# Designing a nanobody against a Roadblock/LAMTOR2 domain

The target is a Roadblock/LAMTOR2 domain-containing protein from the TACK group of archaea. Its binding site combines a largely hydrophobic pocket between strands and a helix, a run of acidic residues on that helix, and an adjoining loop.

Target sequence: MKAKYALEQSALEQKCDTLLKENEIRFVGLINSMGRLVAGGFKSCIDSPEDEAERQKMYMELVLRVSMRKDFDYCLGEVKYSASRREKAVMMSFPIDSFVMLISAEPNVDIDKTAGKIIKTIELN

Starting nanobody: QLQLVESGGGLVQAGGSMRLSCAASRNIVNLHVGWHRQAPGKQRELVAKIYKEKITYADSVKGRFTISRDNTKNTVYLQMNSLKVEDTAVYYCAAIDYDEMREYWGQGTQVTVSS

In silico complex, binder last:
Amino acid sequence: MKAKYALEQSALEQKCDTLLKENEIRFVGLINSMGRLVAGGFKSCIDSPEDEAERQKMYMELVLRVSMRKDFDYCLGEVKYSASRREKAVMMSFPIDSFVMLISAEPNVDIDKTAGKIIKTIELN
Amino acid sequence: QLQLVESGGGLVQAGGSMRLSCAASRNIVNLHVGWHRQAPGKQRELVAKIYKEKITYADSVKGRFTISRDNTKNTVYLQMNSLKVEDTAVYYCAAIDYDEMREYWGQGTQVTVSS
């Protein structure tokens, strides 16, 4: 037997925990297609469902933008990641099936190197 | 940058009251500010959070603790009434800035409730 390794939500939750151990990572959140944070968060602050509800609009806007980019997958291939470098943070998003993994990092990180390590972690069996 | 400094902790008898303060080094109007606590040998837990008019409490403290803030002093308060020995912990002030997706933490203040 050889099982196809699909990324289930529970496996992605563990990967969030793994990524949060990296010193340069501030936040790792797994966001579902309804804009809800279903796993991860900050390293130390504890989120609650009520707190996540206050942020749901921001997460829904992210999910929508990721979904709109998929319209070009047929000619450009799949999006590997998107990133913005801000003065005080690097923000990255990683589309994973119907989820989006939102990651914030220290502003001085090498974006491509950091994103490459994140993708490797997400894809590891 | 944001610095958070807790004060007001100490020793109190069960049934008593105590108020903790968290002074911030800058304006906190748009921050999610709250309190976490950690007792020896236990996991840290959320106690209360405030963001603008929205307030959340842990079930274990509802009706006994009140969080409030004074934006003109950049300070968040935790009024703790009807204290129990189980409330003994180090209490940490924490803030989240969602614009930079960053958390900030104070050094903590010890609260000890004696029977």

Every structure and every effect on binding described here is computed, not measured. Residues are numbered sequentially along each chain, without an antibody numbering scheme. Substitutions are always in the binder, and each variant is made from and compared with the incumbent, the best design so far.

## CDR3 and the surface around target F42

What happens when I96F and Y98Q enter CDR3 together?

Result: The pair is predicted to destabilize the complex greatly. In the starting design, binder I96 rests against target F42 and C45, and binder Y98 against target F42 and R55. One side chain grows while the other loses its ring, but the variant cannot be placed reliably, so the cause stays open.

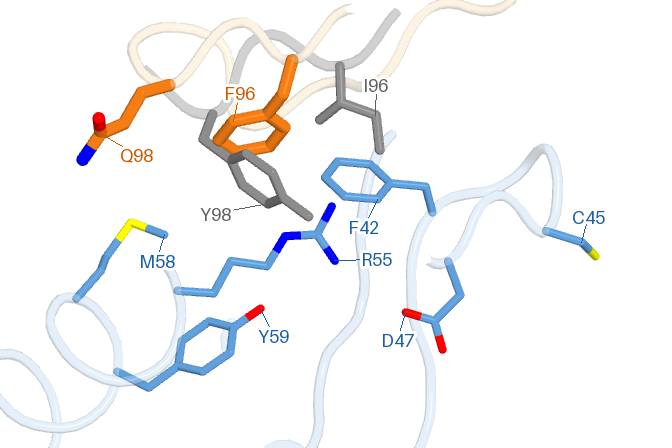
I96F and Y98Q near target F42, C45 and R55, with old side chains gray, new ones orange and target residues blue. Each close-up shows one of several predicted models, with close polar atoms joined by dashes; some don't hold up in repeat predictions, and the text doesn't count them.

How does R102A with E103Q fare?

Result: Strong destabilization is predicted. Binder R102 lies against target R26 despite their like charges, while binder E103 hydrogen-bonds to the backbone of target K43, S44 and C45. Both binder charges are removed, and no dependable structure shows which loss matters.

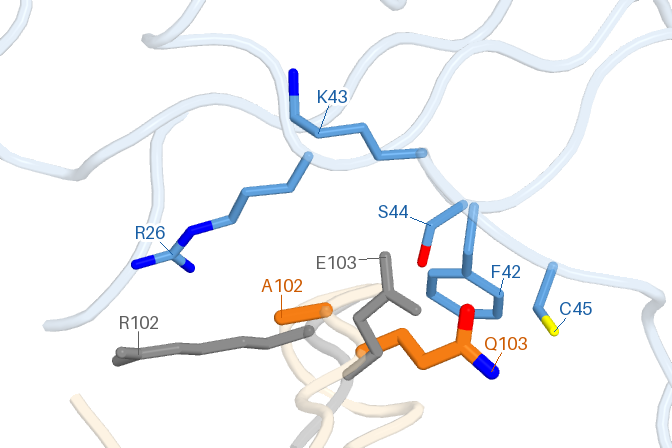
R102A and E103Q beside target R26, F42, K43, S44 and C45.

What does Y98Q do alongside E103S?

Result: This variant is expected to destabilize the complex severely. Both original side chains touch target F42, so smaller polar replacements may leave its ring poorly covered. The new binding geometry is too uncertain to confirm this.

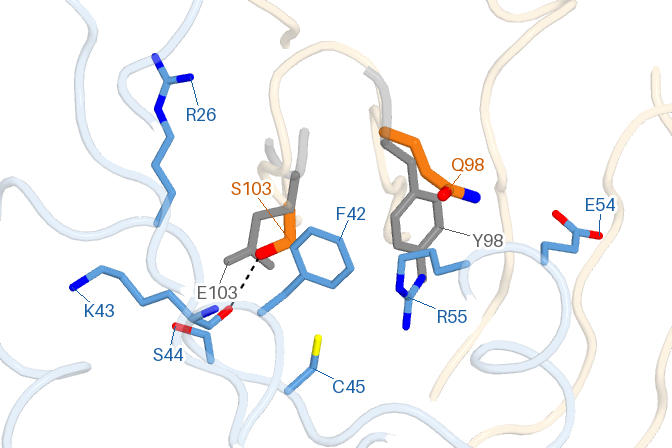
Y98Q and E103S with target F42, S44, C45 and R55.

What follows from I96R and D99S?

Result: The substitutions are predicted to destabilize the complex, and the starting design remains the incumbent. Binder R96 keeps contact with target F42 and trades packing against C45 for a salt bridge with D47, while binder position 99 makes no steady contact either way. Binder H36, L46 and K49 all lose interactions with target I46, which may outweigh the new charge pair.

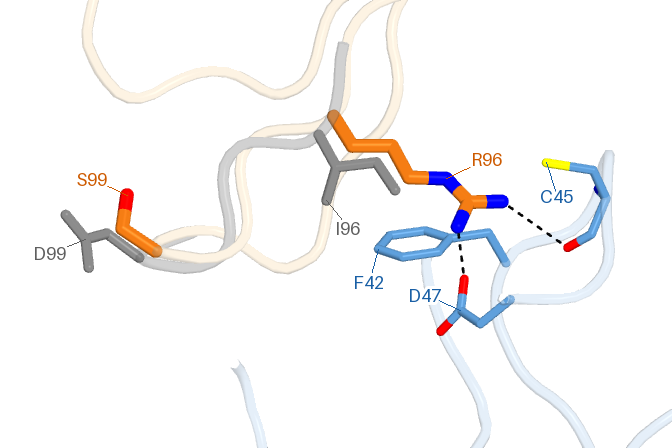
I96R and D99S, shown with target F42, C45 and D47.

## The pocket and the acidic helix

How does the complex respond to Y98F and M101W?

Result: The pair is predicted to stabilize it, and this variant becomes the incumbent. Binder F98 meets target F42 and R55 as tyrosine does. Binder W101 retains target F27, M91 and the backbone hydrogen bond to S104, giving up F42 but reaching M58 and L102. The broad indole probably fills the pocket better, although the two substitutions are not tested separately.

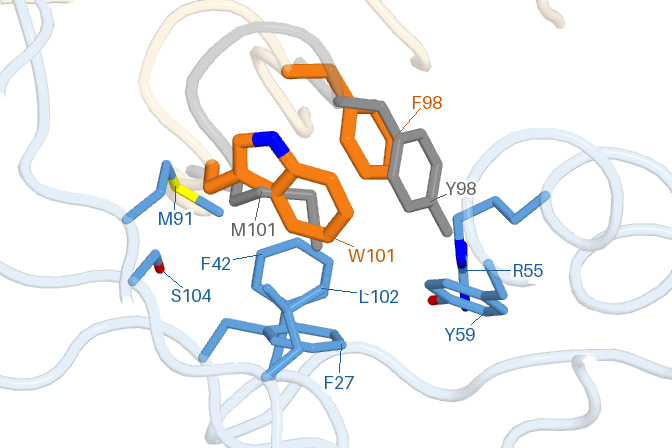
Y98F and M101W among target F27, F42, R55, M91 and L102.

What comes of combining K54R with F98Y?

Result: Stabilization is predicted, giving a new incumbent that differs from the start by K54R and M101W. Binder R54 keeps the salt bridge to target E54 and adds packing against it, plausibly helped by its broad guanidinium group. The restored binder Y98 has the same partners as phenylalanine, and either substitution may contribute.

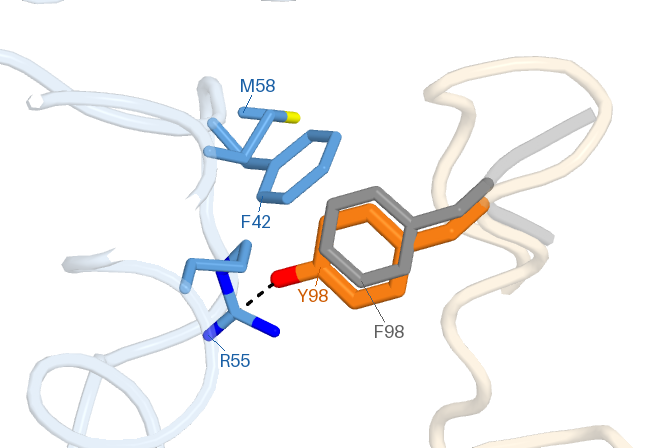
F98Y next to target F42, R55 and M58.

What is the effect of H32N, E53G and W101F?

Result: Together they are predicted to destabilize the complex and are dropped. The hydrogen bond from binder position 32 moves from target E54 to D51, and binder position 53 has no steady partner. Binder F101 stays in the pocket, exchanging target Y59 for F42. Binder I96 and Y98 gain loop contacts, but H36 and L46 lose their hold on target I46, so several causes are possible.

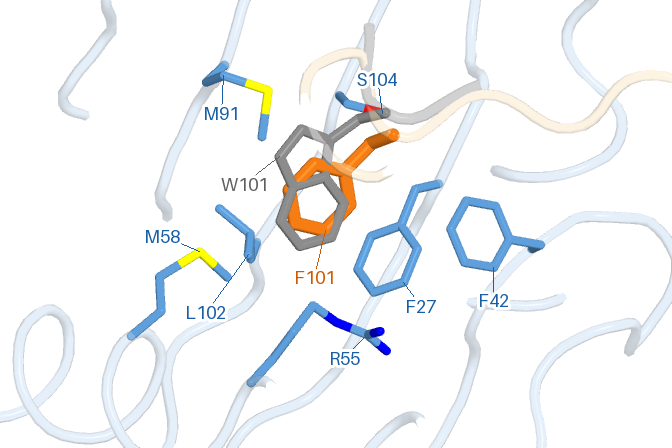
W101F surrounded by target F27, F42, M58, M91 and L102.

## CDR3 between the loop and the strands

How do I96L and R102L affect the interface?

Result: They are predicted to destabilize the complex sharply. Binder L96 still touches target F42 and C45, and binder L102 lies against target R26 without the like-charge pairing. Despite some new contacts elsewhere, binder W101 loses its backbone hydrogen bond to target S104 and its packing against target L102. This suggests that CDR3 sits less well even though an apparent repulsion is gone.

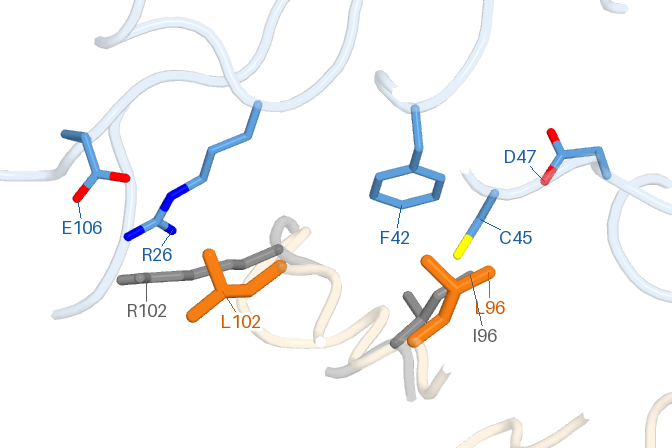
I96L and R102L near target R26, F42, C45 and E106.

What happens with A94L and Y98I?

Result: A large destabilization is predicted, with no trustworthy placement of the binder. Binder A94 only grazes target C45, whereas binder Y98 lies against target F42 and R55. Leucine could crowd the base of CDR3, or branched isoleucine could be a poor substitute for a flat ring.

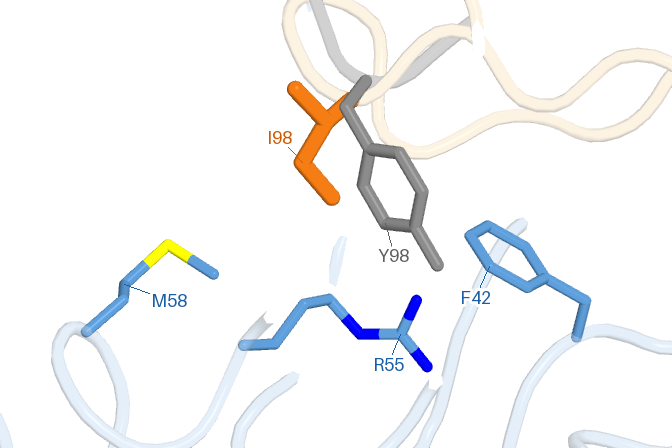
Y98I beside target F42, R55 and M58.

How do E53G and W101F behave when binder H32 is retained?

Result: The pair is expected to destabilize the complex. Binder F101 again swaps target Y59 for F42, and binder H32 loses its hydrogen bond to target E54. The smaller ring may fill the pocket less well, though glycine could also loosen CDR2 without touching the target.

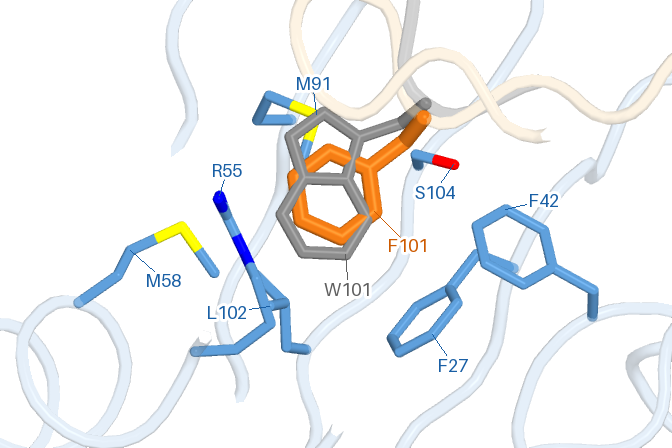
W101F with target F27, F42, M58, M91 and S104.

What does pairing I96N with R102Y do?

Result: It is predicted to destabilize the complex greatly. Asparagine puts a polar amide where isoleucine meets target F42 and C45, and tyrosine replaces the arginine beside target R26. Lost hydrophobic packing is a plausible cost, but the variant's contacts cannot be assigned reliably.

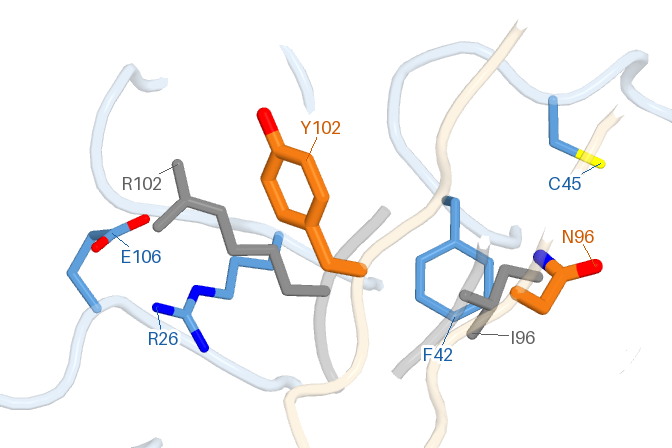
I96N and R102Y alongside target R26, F42, C45 and E106.

Where do R54N and E103Y lead?

Result: The prediction is a strongly destabilized complex of uncertain geometry. Neutral asparagine cannot reproduce the salt bridge from binder R54 to target E54. Tyrosine may also be too bulky for the spot where binder E103 meets the backbone of the target loop.

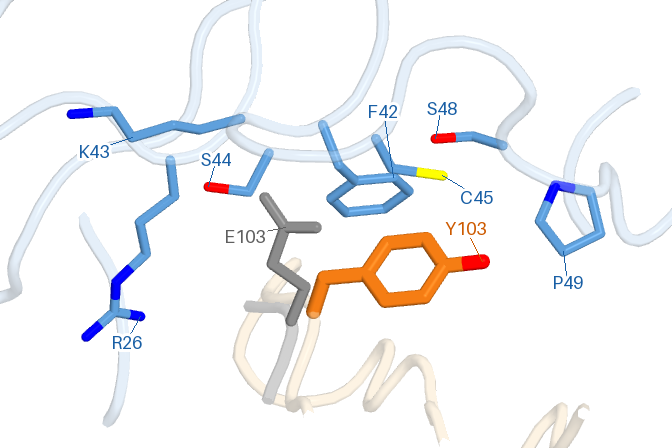
E103Y near target F42, K43, S44 and C45.

What changes with H32V, K49N and E103D?

Result: The trio is predicted to destabilize the complex severely. Binder V32 loses the hydrogen bond to target E54, and binder N49 loses both the salt bridge to target D51 and the bond to the backbone of target I46. The shorter binder D103 hydrogen-bonds only to target S44. With losses on both helix and loop, no single substitution can be blamed.

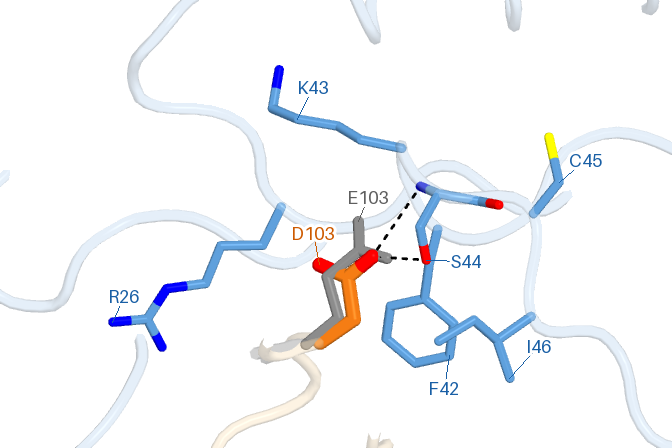
E103D beside target F42, K43, S44, C45 and I46.

## The pocket and its charged surroundings

How does R54K with W101L compare?

Result: Marked destabilization is predicted. Binder K54 keeps the salt bridge to target E54 but not the packing. Binder L101 no longer reaches target M58 or Y59 and lacks the backbone bond to S104, while contacts with target I46 also thin out. Leucine may be too small to seat CDR3 fully in the pocket.

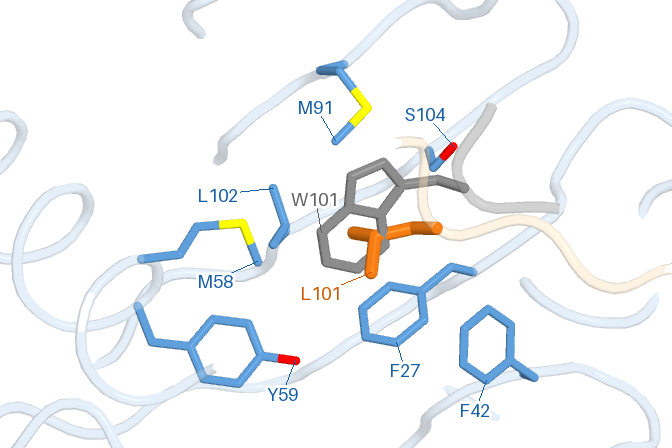
W101L among target F27, M58, Y59, M91 and S104.

What do R54H and W101E bring?

Result: They are expected to destabilize the complex greatly, and no credible bound arrangement emerges. Glutamate would bring a charge among target F27, M58 and M91, where shedding its water is probably costly. Histidine, mostly neutral, is also unlikely to match arginine as a partner for target E54.

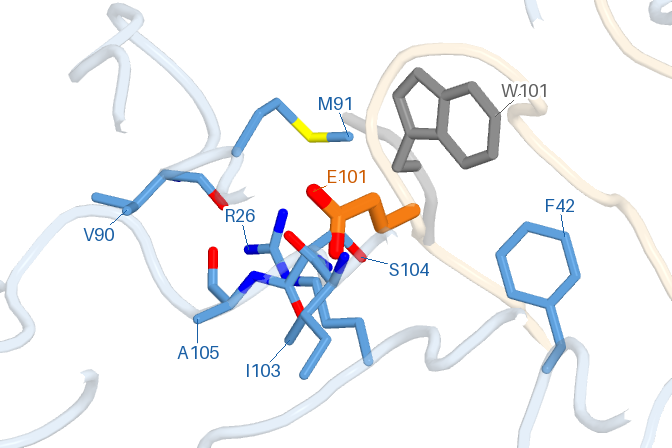
W101E, laid onto the earlier design's pose, with target F42, M91 and S104.

How does the design fare with Y98M and R102D?

Result: A large destabilization is predicted, so the incumbent still carries just K54R and M101W. Aspartate might seem a natural partner for target R26, but it is much shorter than arginine, and methionine removes the ring beside target F42 and R55. Without a reliable structure, these effects cannot be separated.

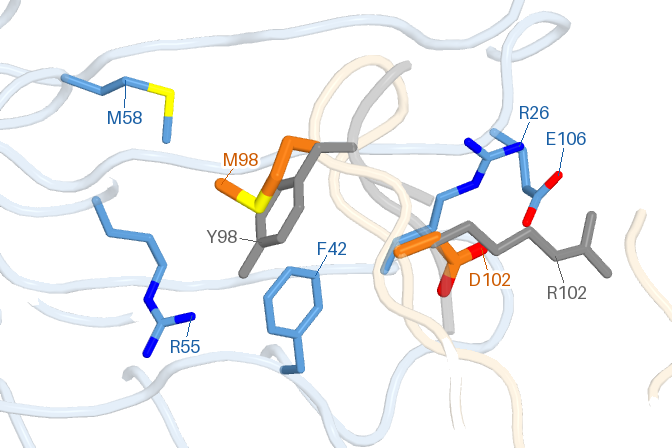
Y98M and R102D near target R26, F42, R55 and E106.

What is the outcome of H32N, Y51R and E103A?

Result: The combination is predicted to stabilize the complex and becomes the incumbent. Binder R51 replaces tyrosine's packing against target E54 with a salt bridge, and binder N32 hydrogen-bonds to target D51 instead of E54. Binder A103 touches only target F42, so glutamate's bonds to the loop backbone are dispensable in this setting. Better charge matching with the acidic helix may explain the gain, though no substitution is isolated.

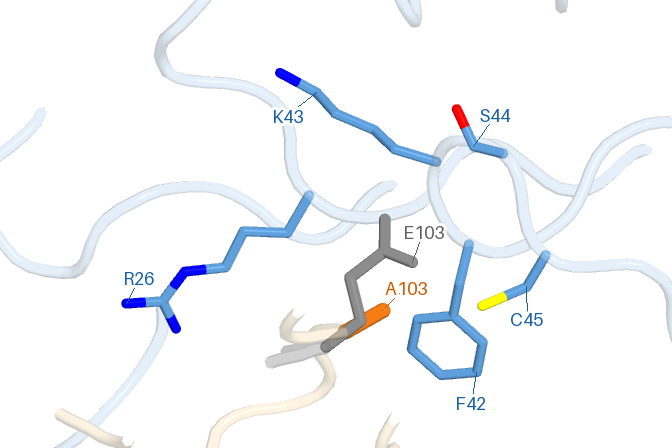
E103A with target F42, K43, S44 and C45.

What happens on introducing D99E and R102Y?

Result: The pair is predicted to destabilize the complex and is not kept. Binder E99 forms a salt bridge with target K88, which aspartate only brushes. Binder Y102 still lies against target R26 but lacks the salt bridge that the incumbent's R102 makes with target E106. The lost bridge may be worth more than the new one.

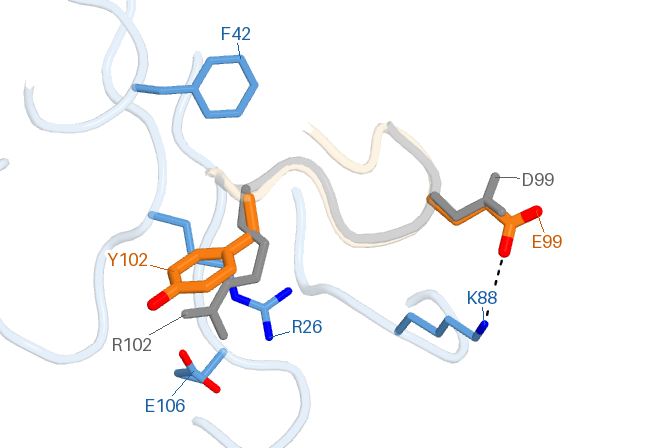
D99E and R102Y beside target R26, K88 and E106.

What is the effect of R51Y and W101M?

Result: These two reversions are predicted to destabilize the complex strongly, and the incumbent stands. Binder Y51 touches target E54 without a salt bridge, binder M101 loses target R55 and M58, and binder R102 loses its bridge to target E106. Both charge pairing and pocket filling probably suffer.

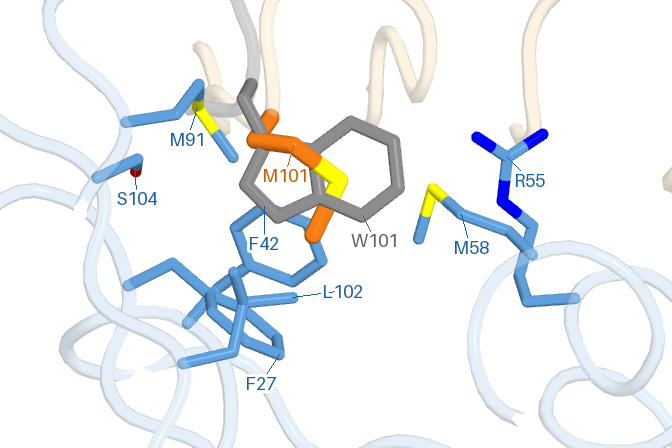
W101M among target F27, F42, R55, M58 and M91.

## The whole interface

The best design overall carries H32N, Y51R, K54R, M101W and E103A. Together these are predicted to stabilize the complex greatly relative to the start, and the interface is modelled with confidence.

Final nanobody: QLQLVESGGGLVQAGGSMRLSCAASRNIVNLNVGWHRQAPGKQRELVAKIRKERITYADSVKGRFTISRDNTKNTVYLQMNSLKVEDTAVYYCAAIDYDEWRAYWGQGTQVTVSS

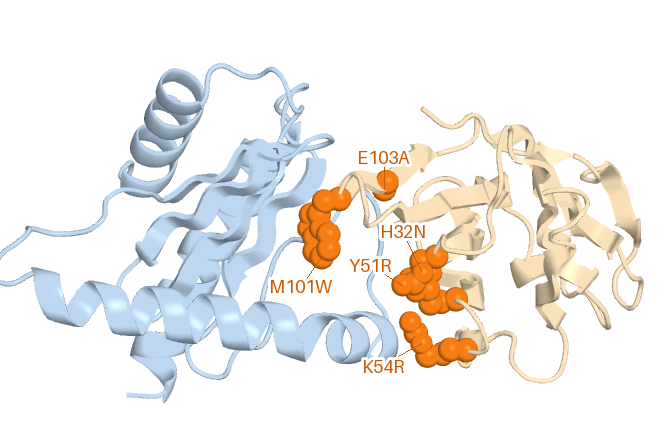
The final complex, with the target pale blue, the binder pale orange and side chains that differ from the start as orange spheres.

## What this target wants from a binder

The predictions favor a large aromatic side chain at binder position 101. Tryptophan spans target F27, F42, R55, M58 and M91 while keeping a backbone hydrogen bond to S104. Nearby, they favor binder I96 and an aromatic ring at position 98, either tyrosine or phenylalanine, against target F42.

Along the acidic helix, they favor positive charges and hydrogen-bond donors: binder K49 and N32 for target D51, and binder R51 and R54 for target E54. Binder R102 appears worth keeping despite its closeness to target R26, since it can also reach target E106. Binder H36, L46, K49 and W105 hold the target loop, and alanine can suffice at binder position 103, at least alongside N32 and R51.

The predictions argue against smaller or charged side chains at binder position 101, polar or bulkier ones at 96, loss of the ring at 98, and changes that loosen the hold on target I46. Because every variant combines substitutions, these preferences are inferred from patterns across variants.